Designing a minibinder for a viral helix-turn-helix protein

The target is a putative DNA-binding, helix-turn-helix domain protein from a viral metagenome.

Target sequence: MLMELLDRIKTAQEVHGWSDGEFAQQLGLSQSVLSRIKRGLRPLDNVRFLRAVAQAMPELRWHIAEYVIGGNGEHAEIRH

Starting binder: SEEEPDPDQPPEEALASYLSGVDLVKELVKFYVRRKFPKKKARRIIKAINRIVKRWEKRGRRAARRGKNARYFQALLRGFVQDLRRLIRAAQ

Folding the sequences together gives this model.
């Protein structure tokens, strides 16, 4: 589910000890863009975002792969 | 650093972004497959993934030659992901 991946991303940020500004820097994003993603105001299925997360947080690679391929709930069928 | 497709993006930049996305999804799916399936079966699935990747890279290059926009490439990437999902579901 989208919220499950978002929760894991937020938890990983806490484990890394990153402020929102530091996390945005690790991802190569503006802080405002990151804030909107975390609040669910922008979709998670952006490949650039998922690439940045996988690179900054290699421990999330499995959960990202599950999100993309495993069909977690409402995202099993990407709408065209 | 855009989170969503830029409709003014030149076709060549859209293609590069699309191919980068194909590569990312390919590596994630291979990572998933290697953990999910026995070694021999995972190897067969990875060969099929490589064939699917080549097909969708070709589709992307063709779309760029035809001047398709960023929204088209977003839809193309979604089609690629669906193709891989069908492969994985069939292998389970």

All structures and binding outcomes here are predictions, and none has been measured.

1. What does R85T do in the binder's third helix? It is computed to be neutral, so the starting design remains the reference. Arginine hydrogen-bonds to the backbone of target V68 and A76, whereas the shorter threonine only grazes I69 and N72. A new contact between binder R78 and target E77 may offset the loss.

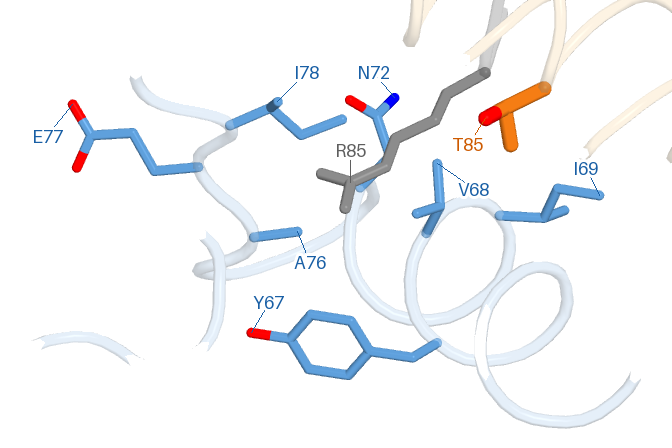
R85T near target V68, I69, N72 and A76, with the old side chain gray, the new one orange and target residues blue. Here and below, any dashes link polar atoms that lie close in one sampled model; a bond that most other predictions lack is treated as absent in the text.

2. How does the binder fare with L24R+Y32M+R85K? The combination is computed to be strongly unfavorable and is dropped. No reliable binding arrangement emerges. In the reference, first-helix L24 rests against target V47 and R51, and Y32 covers W62, A65, E66 and I69. Placing arginine beside the positive R51 or removing the broad ring could each be costly, but their effects cannot be separated.

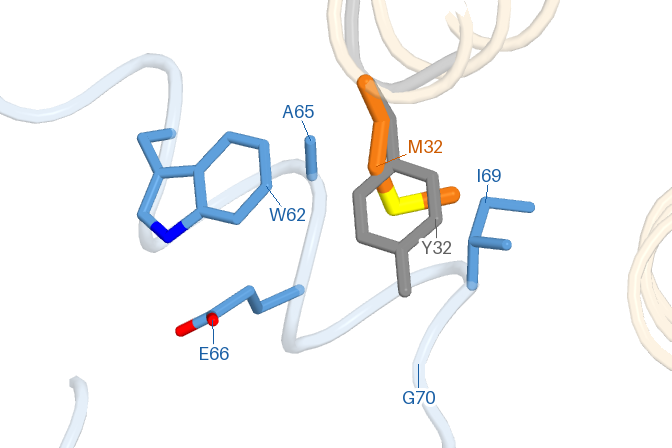
Y32M laid onto the earlier design's pose, beside target W62, A65, E66 and I69.

3. And with L28K+R78N? This pair is also computed to be strongly unfavorable and is discarded. The model cannot place the binder with confidence. Binder R78 has no stable target contact in the reference, while L28 sits against target I64 and A65, so a charge on that nonpolar patch is the likelier culprit.

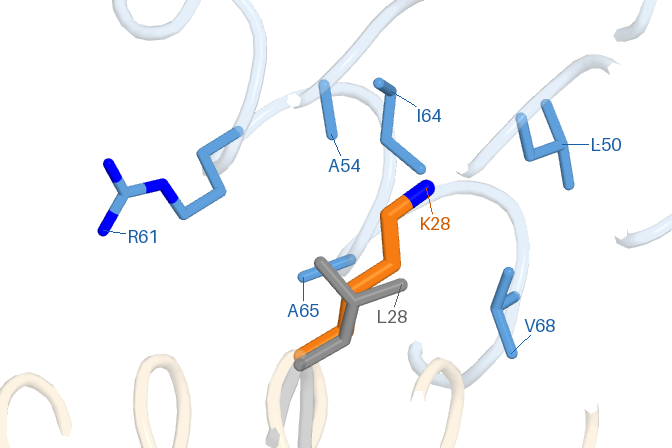
L28K laid onto the earlier design's pose, near target I64, A65 and V68.

4. What follows from E2L+L24F, in the opening loop and first helix? Computed to be strongly favorable, this variant becomes the reference. Phenylalanine keeps leucine's contacts with target V47 and R51 and extends to L50 and A54, suggesting that the ring fills this largely nonpolar site better. Binder L2 only brushes target L29 and R48. The binder also shifts, bringing its L28 against target V68.

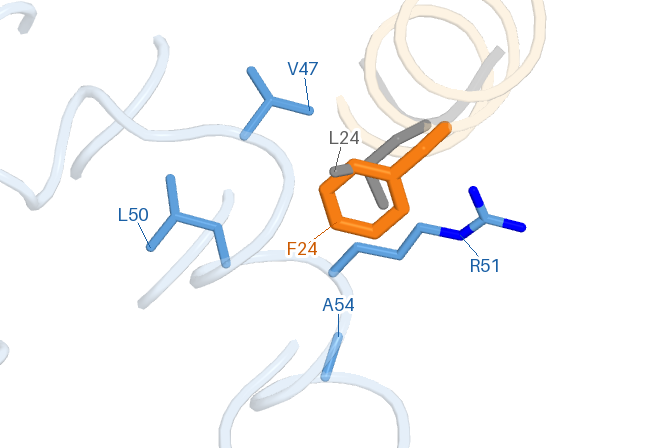
L24F among target V47, L50, R51 and A54.

5. What about L77F in the third helix? The change is computed to be favorable and is carried forward. Leucine rests on target V47, while phenylalanine also reaches I78, R79 and H80, apparently tying the target's tail into the interface. As the binder repositions, the backbone of its S1 and L2 forms hydrogen bonds with target R48 and R42, respectively.

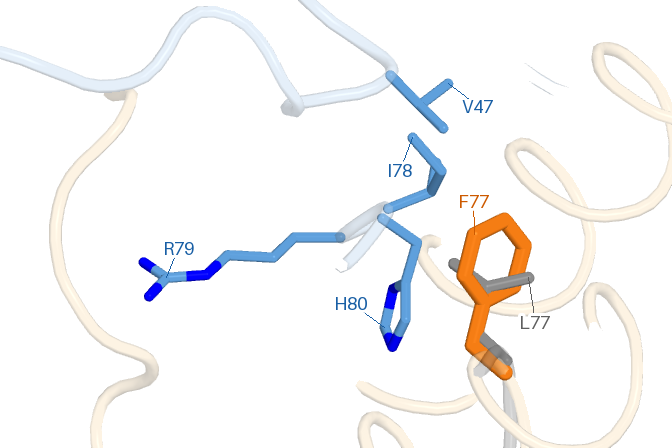
L77F with target V47, I78, R79 and H80, the old binder laid onto the new pose.

6. Does V81L, one turn further along, make a difference? It is computed to be neutral, and the reference stands. Both side chains lie against target I78, so the extra carbon seems to find little more to hold.

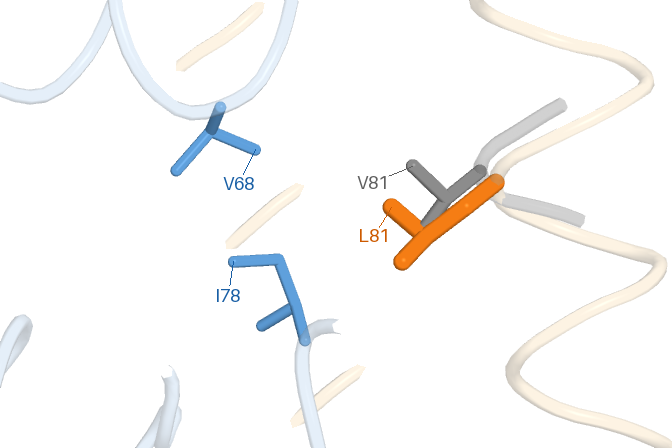
V81L near target V68 and I78.

7. What happens with Q82N+I88V in the same helix? The computed outcome is essentially unchanged, and neither change is kept. Binder position 82 makes no lasting target contact either way. Valine at 88 largely gives up isoleucine's contact with target I69, which suggests that this contact contributes little.

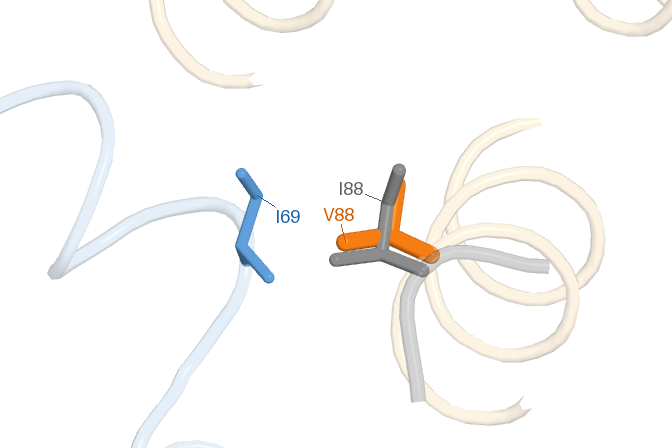
I88V beside target I69.

8. Back in the first helix, what is the effect of L28S? It is computed to be neutral, so leucine stays. Serine loses the packing against target I64 and A65 but keeps V68 and hydrogen-bonds to R61. That bond, along with a new contact between binder V25 and target V68, may compensate.

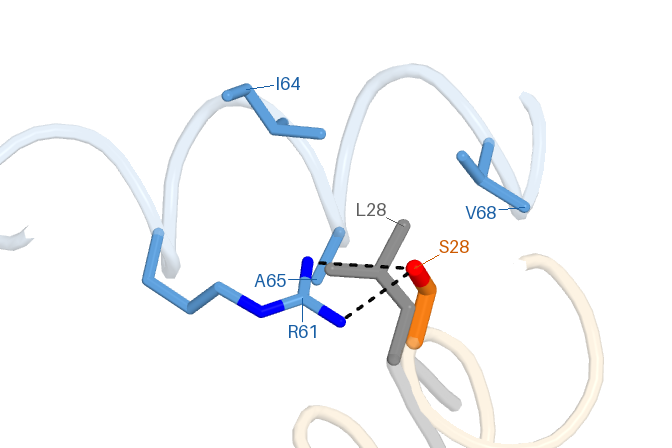
L28S among target R61, I64, A65 and V68.

9. How does E4D+V29A+F31I compare? The set is computed to be favorable and becomes the reference. Binder D4 preserves the salt bridge with target R79, and A29 still touches I69. Isoleucine at 31 keeps target W62 and trades R61 for A65, while the backbone of binder E3 gains a hydrogen bond with target R48. Smaller side chains may let the first helix seat better, though this variant cannot show which change helps.

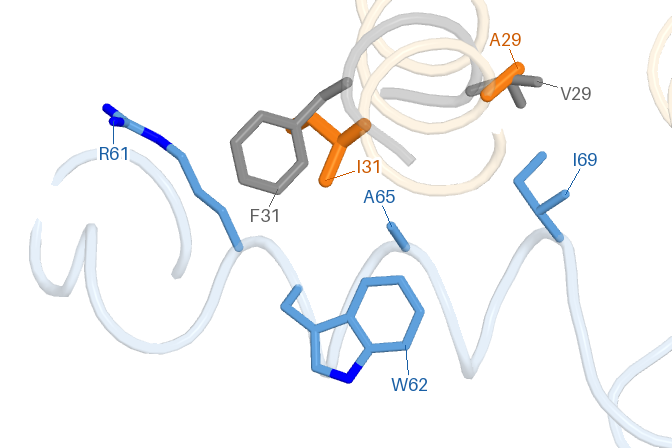
F31I and V29A against target R61, W62, A65 and I69.

10. Where does I31F+Y32Q lead? It is computed to be unfavorable and is set aside. The restored F31 returns to target R61 and leaves A65. Glutamine at 32 hydrogen-bonds to E66 and keeps W62 and I69, but loses A65 and G70. A polar bond may be a poor substitute for the ring's coverage, although the reversal at 31 could also be responsible.

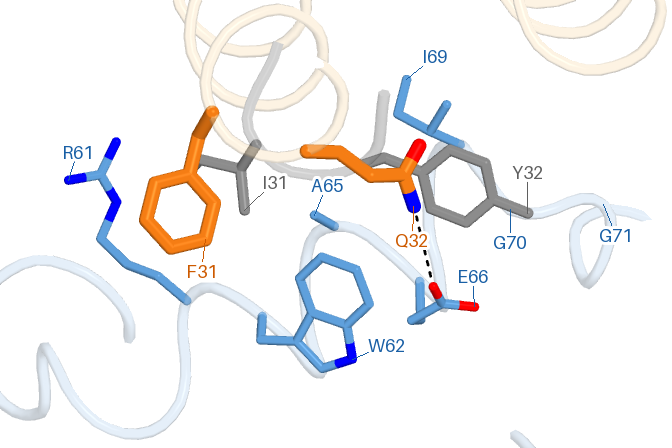
Y32Q and I31F near target R61, W62, A65, E66, I69 and G70.

11. What does A29L do by itself? This change is computed to be unfavorable, so alanine stays. Either residue touches target I69, but with leucine, binder I31 loses target A65. The added bulk may hold the helix slightly away from the target.

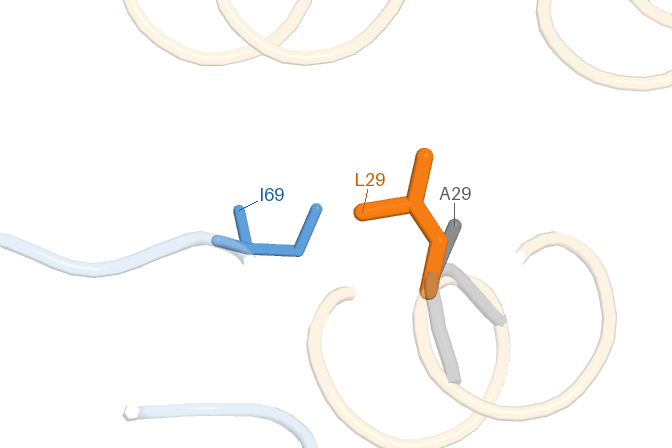
A29L beside target I69.

12. What comes of F24W+Y32L+F77S? Together they are computed to be strongly unfavorable, and none is retained. Tryptophan exchanges target A54 for I64, leucine lets go of W62 and G70, and serine makes no stable contact. The binder shifts, and its opening loop loses its hydrogen bonds to target R48. Removing the rings at 32 and 77 plausibly hurts, so tryptophan cannot be judged separately.

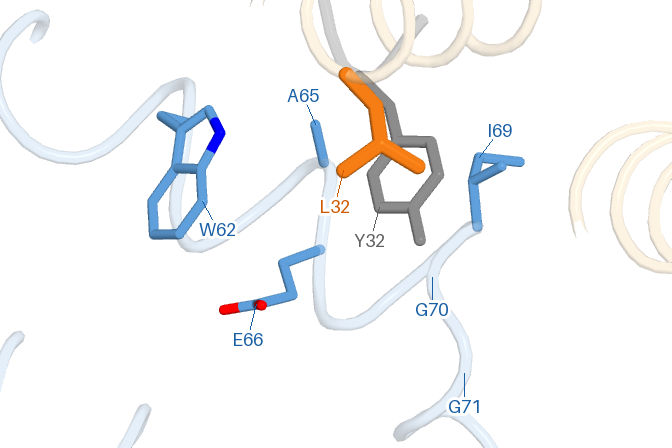
Y32L near target W62, A65, E66, I69 and G70.

13. How about F24M+L28Q? The pair is computed to be strongly unfavorable, leaving the reference in place. Methionine misses target A54. Glutamine hydrogen-bonds to the backbone of target A65 but loses I64, and binder I31 parts from target W62. Since serine at 28 is tolerated, polarity alone is an unlikely explanation. Glutamine's length or the missing ring at 24 may matter more.

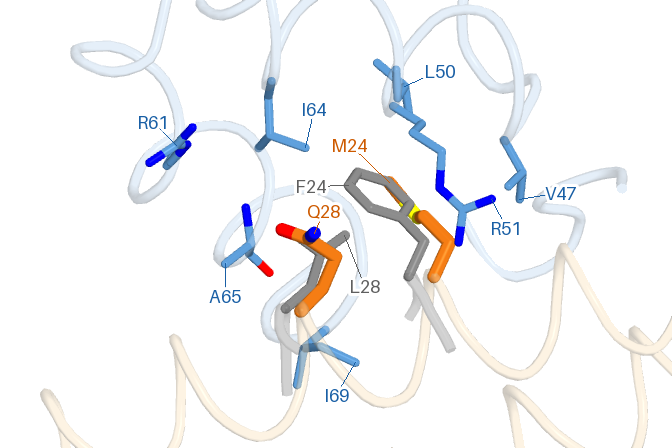
F24M and L28Q near target V47, L50, R51, I64 and A65.

14. What is the result of L2F+F77L? It is computed to be unfavorable and goes no further. Binder F2 picks up target I37 and N46 but leaves V33. Leucine at 77 keeps target V47 and H80 while losing I78 and R79, and the salt bridge from binder D4 to R79 disappears. The smaller residue at 77 is a reasonable suspect, given variant 5, though F2 may contribute.

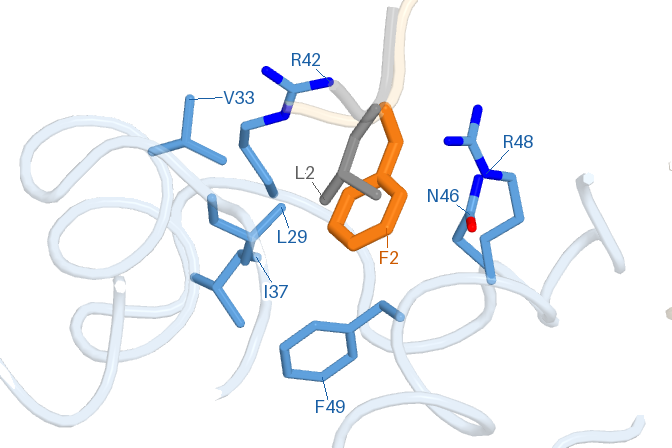
L2F among target L29, V33, I37, R42, N46, R48 and F49.

15. What if F24L is made alone? The reversal is computed to be unfavorable, so phenylalanine remains. Leucine holds target V47 and R51 but no longer reaches L50 or A54. This isolates a predicted benefit of the ring, probably from fuller packing at this site.

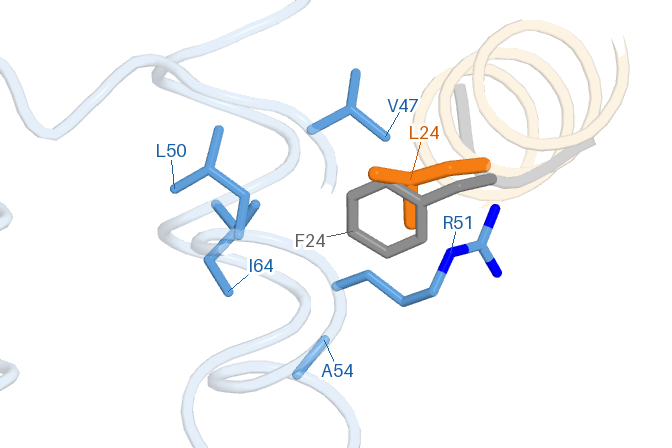
F24L among target V47, L50, R51 and A54.

16. How does E3D+Y18K+F77M turn out? It is computed to be unfavorable and is not adopted. Binder D3 forms a salt bridge with target R42 in place of the backbone bond to R48. First-helix K18 loses tyrosine's contact with target H80, M77 keeps only V47, and the binder shifts. A looser hold on the target's tail may outweigh the new charge pair.

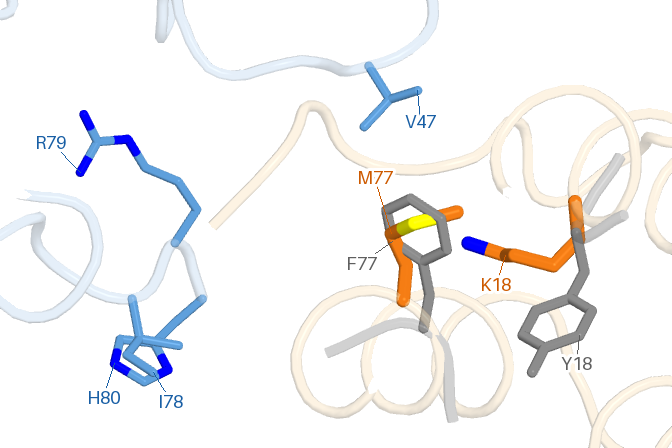
F77M and Y18K near target V47, I78, R79 and H80.

The best design overall is variant 9, carrying E2L+E4D+L24F+V29A+F31I+L77F. Against the start, it is computed to be strongly favorable, with a confidently predicted interface.

Final binder: SLEDPDPDQPPEEALASYLSGVDFVKELAKIYVRRKFPKKKARRIIKAINRIVKRWEKRGRRAARRGKNARYFQALFRGFVQDLRRLIRAAQ

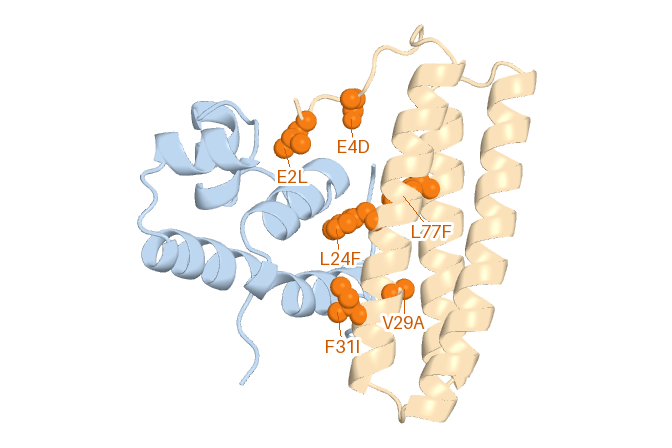
The final complex, with the target pale blue, the binder pale orange and side chains that differ from the start shown as orange spheres.

The predictions most clearly favor phenylalanine at binder positions 24 and 77. One covers target V47, L50, R51 and A54, and the other links V47 to the tail at I78, R79 and H80. Leucine does less well at both. Along the target helix from W62 to I69, the favored arrangement has a small residue at binder 29, isoleucine at 31 and tyrosine at 32, though the last two are judged only in combinations. Position 28 accepts leucine or serine.

At the edges, the best design places binder L2 in a largely nonpolar patch around target L29, V33 and F49, an acidic residue at 4 beside target R79, and Y18 against target H80. Positions 81, 82, 85 and 88 tolerate the changes to leucine, asparagine, threonine and valine, respectively. The predictions argue against leucine's bulk at 29 and against giving up the rings at 24, 32 and 77. With less certainty, they also disfavor positive charges at 24 or 28 and glutamine at 28.